# Changing a nanobody against a bacterial nucleotidyltransferase family protein

The target is a nucleotidyltransferase family protein from an Anaerolineae bacterium.

Target sequence: MKTQTNVGLGIADIIGNKRDEVLALANKHGAYNVRVFGSVARNEAMPNSDVDFLVEWDFARISPWGGAGLDIELRELLGRSVDVVTIEDLHPLMRSSVLEEAITL

Starting nanobody, numbered sequentially along the chain: QVQLQESGGGLVQAGGSLRLSCAASGSISGIKYLTWYRQAPGKQREWVATMYRYGGLHYASSVEGRFTLSRDNAKNTVYLQMNSLKPEDTAVYYCNLRTTSGVYWGQGTQVTVSS

Modelled complex:
């Protein structure tokens, strides 16, 4: 019998047992300090929500595609849209709230 | 859709300076960051510096303190000011633009630093 309460989706629901694969893909593309923020981090994600990743780049190791390959491979792995950003990609007004809610994988 | 044009390369003596430009044209939206790479003959392409949309700047350790990124938003142009140039800075310099829709490369500009 399915639960009647719809608490939003979180990391366990969306990433689940693929955590190590996410980290391996990030490392492959030169990303480290991989965190999740946004609705997934807050357990508020809908079935069609994007997954927001916060990373840091090792620029000496970023592929010739400038990190774009990581977005593509994570979308393929997780079966949903993702957004991969650094704190510096974010509008300055969003930065403190994102850092407060971000959860390390 | 987006075209990148590098300019400002040339021949310069060691200790000299050059300013490279990367001008963007076309349908530019969703800018994330612009990166300079360089490639010397027979070597792998090397990261030089990156400028984020909101102004974050990062430099390779080999150029930090000597190279400076800046931009002129009215001209859709990013500059790489290269001071205290060394022969090992000799390379073709490429700009690379990452947007939400794709990755774009310029054609490259040659920098040659004589001893």
């Amino acid at each position: 019998m399915k639960t009647q309460t719809n608490v939003g989706l979180g990391i366990a629901d969306i990433i689940g047992n693929k955590r190590d694969e996410v980290l391996a893909l990030a490392n492959k593309h030169g990303a480290y300090n991989v965190r999740v923020f946004g609705s997934v981090a807050r357990n508020e994600a809908m079935p069609n929500s994007d997954v927001d990743f916060l990373v840091e780049w090792d620029f000496a190791r970023i592929s010739p595609w400038g990190g774009a390959g990581l977005d593509i491979e994570l979308r393929e792995l997780l079966g949903r849209s993702v957004d991969v950003v650094t704190i510096e990609d974010l509008h300055p007004l969003m930065r403190s709230s994102v850092l407060e809610e971000a959860i390390t994988l | 859709q987006v075209q990148l044009q590098e300019s400002g390369g040339g021949l310069v003596q060691a200790g000299g300076s050059l300013r490279l430009s990367c001008a963007a044209s076309g349908s530019i939206s969703g800018i994330k960051y612009l990166t300079w790479y360089r490639q010397a003959p027979g070597k792998q392409r090397e990261w030089v510096a990156t400028m984020y949309r909101y102004g974050g700047l990062h430099y390779a350790s080999s150029v930090e303190g000597r190279f400076t990124l800046s931009r002129d938003n009215a001209k859709n142009t990013v500059y790489l000011q290269m001071n205290s140039l060394k022969p090992e800075d000799t390379a073709v310099y490429y700009c690379n633009l990452r947007t939400t829709s794709g990755v774009y490369w310029g054609q490259g500009t040659q920098v040659t630093v004589s001893s």

All structures and binding changes here are computed predictions, not measurements.

## 1. H58T

H58T replaced His58 in the nanobody's CDR2 with a small, branched threonine. The model could not place the starting design reliably on the target, so the histidine had no known partners.

When binding was evaluated, the change was predicted to hurt it. The variant's placement was also uncertain, leaving no contacts to explain why.

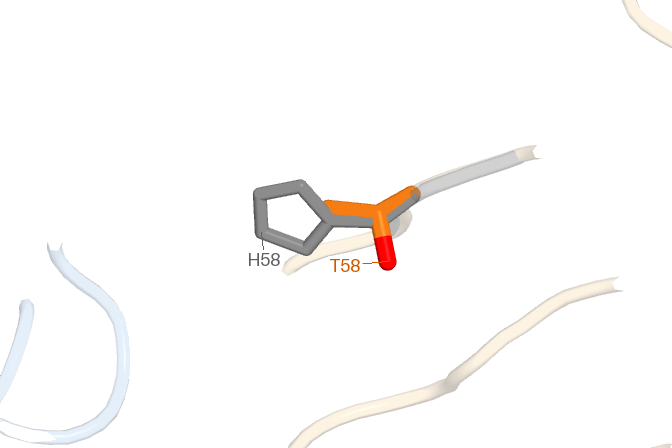
H58T with the old binder laid onto the new pose, the old side chain gray and the new one orange; target residues would be blue, but none is close enough to draw. Only one of the repeated predictions is pictured each time, with dashes for its possible hydrogen bonds; a bond that most other predictions lack is treated as absent in the text.

## 2. Y33N and Y52H

Two binder tyrosines changed together, Tyr33 in CDR1 to asparagine and Tyr52 in CDR2 to histidine. Neither had established contacts.

The predicted verdict was a loss. Both replacements offer less surface than tyrosine, but with the complex still unresolved, neither could be singled out.

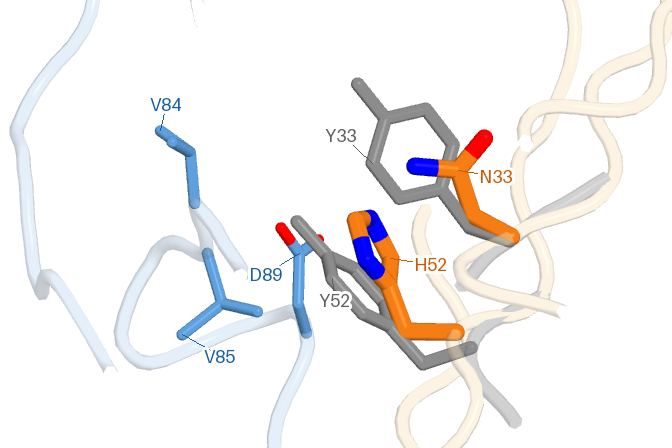
Y33N and Y52H, with the old binder laid onto the new pose, beside target Val84, Val85 and Asp89.

## 3. R98L

R98L exchanged a positively charged arginine in the binder's CDR3, with no assignable contacts, for a hydrophobic leucine.

This left the predicted hold on the target about as it was, and the starting design stayed. Since neither version docked convincingly, the tie said little about what this position needs.

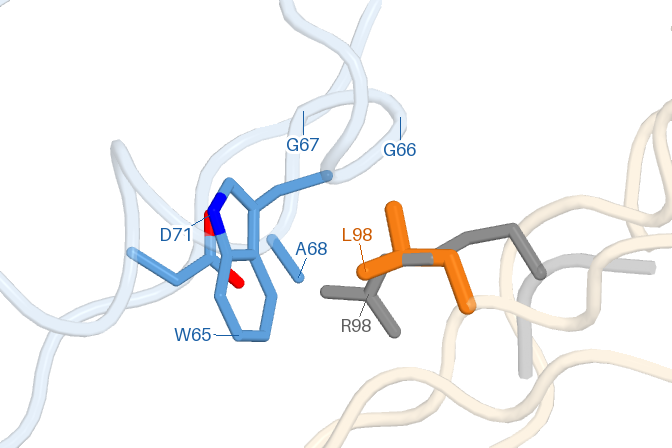
R98L with target Trp65, Gly66, Gly67, Ala68 and Asp71.

## 4. Y52E and Y54D

This variant turned two CDR2 tyrosines, both without known partners, into glutamate and aspartate.

Introduced into the starting design, the pair produced a loss in predicted binding. No dependable complex emerged, so it was unclear whether the missing rings or the added negative charges were responsible.

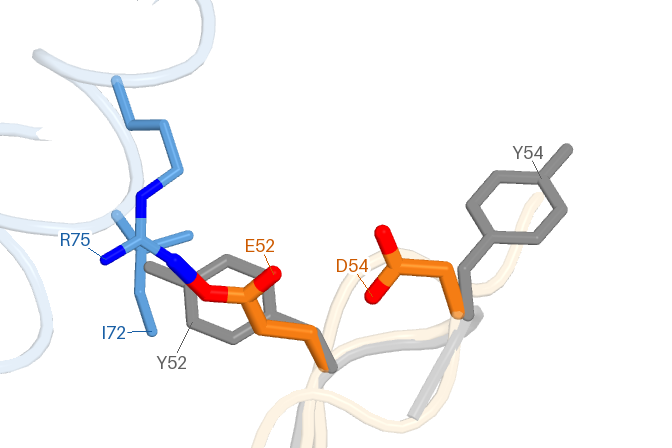
Y52E and Y54D, with the old binder laid onto the new pose, beside target Ile72 and Arg75.

## 5. Y33G

Y33G removed the side chain of the binder's Tyr33, whose contacts were still undefined.

Binding was evaluated again, and the change hurt it in the prediction. Glycine gives up an aromatic surface and makes a loop more flexible. Either could have mattered, but there was no trustworthy structure to check.

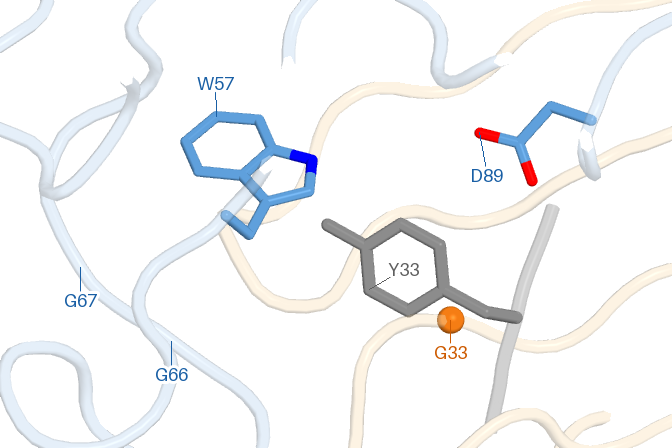
Y33G with target Trp57, Gly66, Gly67 and Asp89.

## 6. K32R and V103G

Lys32 in CDR1 became arginine, keeping its positive charge, while Val103 in CDR3 became glycine. Neither original residue could be matched to a target partner.

The computed verdict was a gain, and this variant became the best design so far. It also settled into a well-defined position. Its Arg32 formed a salt bridge with the target's Asp89 and a hydrogen bond to the backbone of Val84, in a target strand. The binder's Gly103 only grazed target Trp65.

Arginine's broad, flat tip can donate hydrogen bonds in several directions, which may have let it hold both partners. Removing the valine could also have relieved crowding, so the credit belonged to the pair.

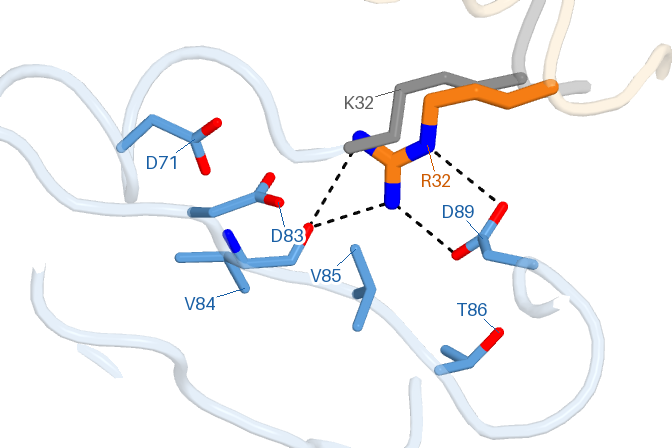
K32R with target Asp71, Asp83, Val84, Val85, Thr86 and Asp89.

## 7. H58N

H58N put asparagine in place of the binder's His58, which now lay against the target's helical Glu88 and hydrogen-bonded to it.

The predicted hold became far looser than in the best design so far, and the model lost track of where the nanobody sat. Asparagine can also donate hydrogen bonds, so polarity alone seemed insufficient. Like threonine earlier, it probably lacked the ring's reach and surface.

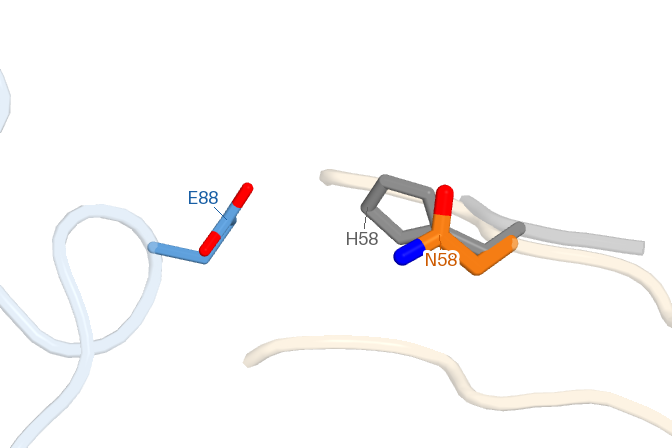
H58N with target Glu88.

## 8. Y52Q

Y52Q substituted glutamine for the binder's Tyr52, which rested against target Glu88 and Asp89.

The change produced a large loss in predicted binding, and the placement became unreliable. Even charged residues have carbon atoms that a flat ring can cover, and a flexible glutamine likely did that poorly. The earlier paired changes that removed this tyrosine fit the same reading.

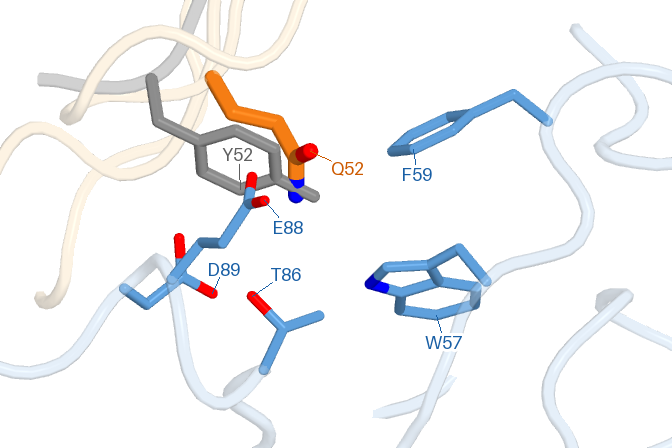
Y52Q with target Trp57, Phe59, Thr86, Glu88 and Asp89.

## 9. G56S

G56S added a small side chain to Gly56 in CDR2, which had made only slight contact with target Glu88.

On evaluation, the change helped predicted binding, and it was carried forward. Ser56 nestled against Glu88, while the binder's His58 stopped packing there but kept its hydrogen bond. Serine may have filled a small gap or steadied the loop, though this trade of contacts did not fully explain the gain.

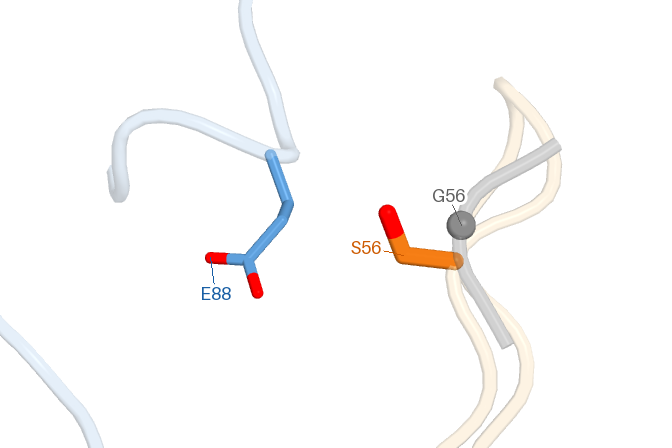
G56S with target Glu88.

## 10. Y33W and S56G

This variant enlarged Tyr33 to tryptophan and returned Ser56 to glycine. The tyrosine had lain against target Trp57 and Phe59, hydrogen-bonding to Trp57 and to the backbone of Gly66. The serine had touched target Glu88.

The model's verdict was a loss. The binder's Trp33 leaned on Gly66 and Asp89, with neither hydrogen bond nor the aromatic contacts, and Gly56 merely brushed Glu88. Tyrosine's hydroxyl and slimmer ring probably suited the site better, but undoing the helpful serine could account for some or all of the drop.

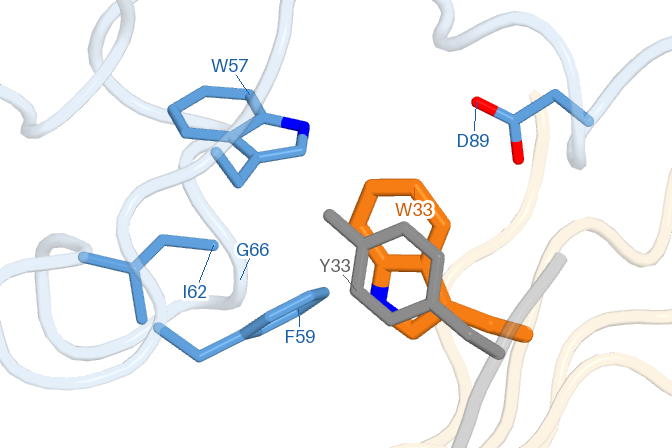
Y33W with target Trp57, Phe59, Ile62, Gly66 and Asp89.

## 11. Y33R and Y52D

The binder's Tyr33 became arginine and its Tyr52 became aspartate. The first had engaged target Trp57, Phe59 and Gly66, and the second had covered Phe59, Glu88 and Asp89.

The pair left the predicted hold much looser, with no credible docking position. Both rings beside Phe59 were gone, and the new aspartate would have faced two acidic target residues. Lost packing and repulsion were both plausible, but could not be separated.

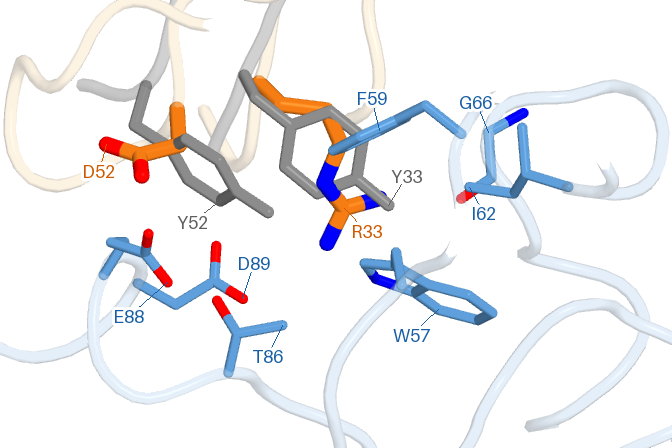
Y33R and Y52D, laid onto the earlier design's pose, with target Trp57, Phe59, Ile62, Gly66, Thr86, Glu88 and Asp89.

## 12. R32F

R32F put phenylalanine at binder position 32. The arginine had pressed against target Val85 and Asp89, besides making its salt bridge to Asp89 and hydrogen bond to the Val84 backbone.

Introduced into the best design so far, it produced a steep loss in computed binding. Phe32 still met Val85 and Asp89 but made neither polar interaction, and the neighboring Tyr33 lost its hydrogen bond to target Trp57. Filling the space was apparently not enough without charge and hydrogen bond donors.

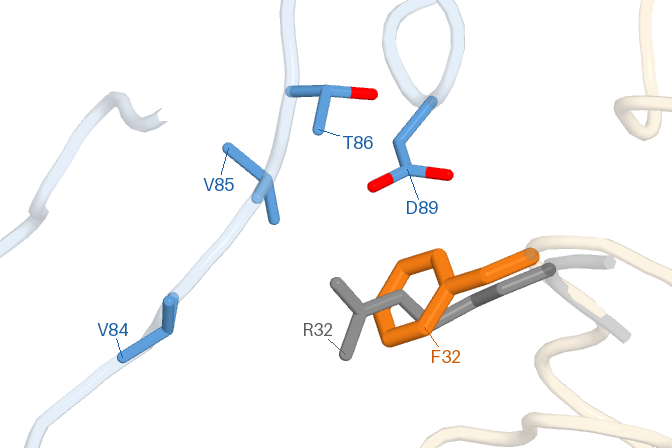
R32F with target Val84, Val85, Thr86 and Asp89.

## 13. Y54S

Y54S shrank Tyr54 in CDR2 to serine. Its ring had spread across target Asp89, Leu90, His91 and Pro92.

The evaluation predicted that this hurt binding badly, and the model could no longer seat the nanobody with confidence. Serine keeps a hydroxyl but cannot span that stretch, suggesting that the ring's broad surface was what counted.

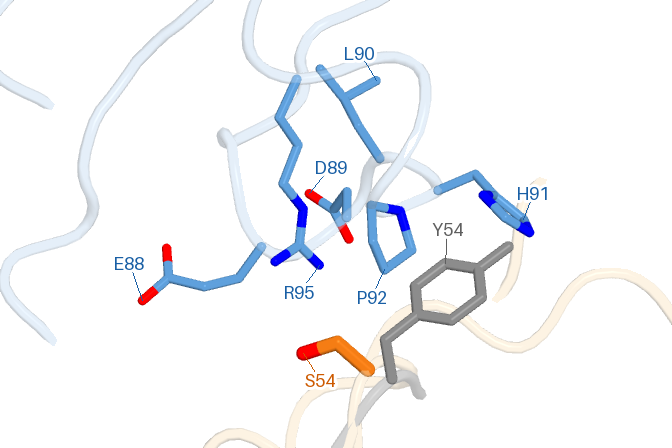
Y54S, laid onto the earlier design's pose, with target Glu88, Asp89, Leu90, His91, Pro92 and Arg95.

## 14. H58Y

H58Y exchanged the binder's His58 for tyrosine. At this stage the histidine's contact was a hydrogen bond to target Glu88.

The predicted verdict was a gain, making this the best design so far. Tyr58 hydrogen-bonded to Glu88 and also lay snugly against it. Taken with the losses for threonine and asparagine, this suggested that the position favors a ring carrying a donor, with tyrosine's greater length allowing both kinds of contact here.

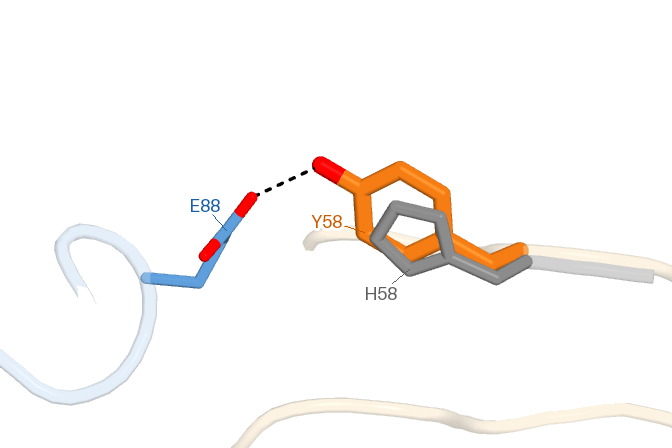
H58Y with target Glu88.

## 15. R98K

R98K kept the positive charge at binder position 98. Arg98 had formed a salt bridge with target Asp71, hydrogen-bonded to the Gly66 backbone and rested on Gly66 and Ala68.

The modelled hold became far looser, and the complex lost its definition. Lysine is shorter and lacks arginine's forked tip, so it probably could not serve both polar partners. Leucine had made little difference earlier, but in a design with no settled interface to disrupt.

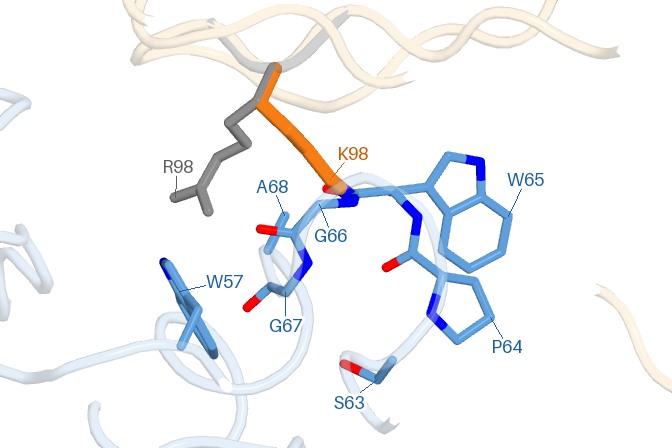
R98K, laid onto the earlier design's pose, with target Trp57, Ser63, Pro64, Trp65, Gly66, Gly67 and Ala68.

## 16. R32M

R32M introduced a long, flexible, uncharged methionine in place of the binder's Arg32, which linked target Val84, Val85 and Asp89.

The change produced a large loss in predicted binding. Met32 only skimmed Val84 and Asp89. The binder's Tyr33 lost its hydrogen bonds to target Trp57 and Gly66 and its contact with Asp89, which a new contact between binder Tyr37 and target Pro64 did not offset. As with phenylalanine, the damage spread next door, suggesting that arginine helps position CDR1.

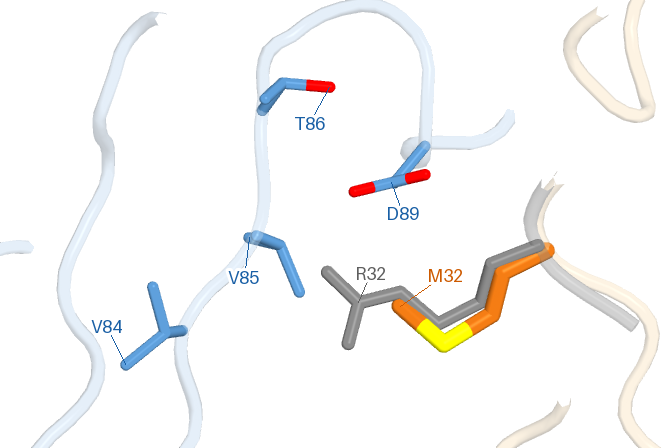
R32M with target Val84, Val85, Thr86 and Asp89.

## What this target wants from a binder

The best design overall was variant 14, carrying K32R, G56S, H58Y and V103G. It was predicted to bind far better than the start, with a confidently modelled interface.

Final sequence: QVQLQESGGGLVQAGGSLRLSCAASGSISGIRYLTWYRQAPGKQREWVATMYRYGSLYYASSVEGRFTLSRDNAKNTVYLQMNSLKPEDTAVYYCNLRTTSGGYWGQGTQVTVSS

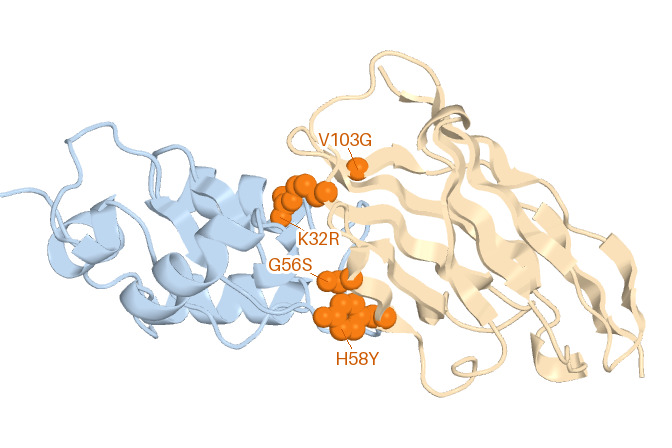
The final complex, with the target pale blue, the binder pale orange and the side chains that differ from the start as orange spheres.

The predictions favor arginine at binder positions 32 and 98, each pairing a target aspartate with a backbone hydrogen bond. Arg32 takes Asp89 and Val84, and Arg98 takes Asp71 and Gly66.

They also favor tyrosines: Tyr33 toward target Trp57, Phe59 and Gly66, Tyr52 over Phe59, Glu88 and Asp89, and Tyr54 along Asp89 to Pro92. Target Glu88 is best served by a small serine at binder position 56 and a hydrogen-bonding tyrosine at 58.

The binder's Trp47 and Thr50 met target Phe59, its Asn96 met Trp65 and Gly66, and its Trp105 met Pro64 and Trp65. None was varied, and Gly103 was never tested alone, so their requirements remain open.

The predictions argue against hydrophobic replacements at 32, lysine at 98, and trading the rings at 52, 54 or 58 for smaller polar side chains. Acidic residues at 52 and 54 also look unfavorable, though they were tried only in paired changes.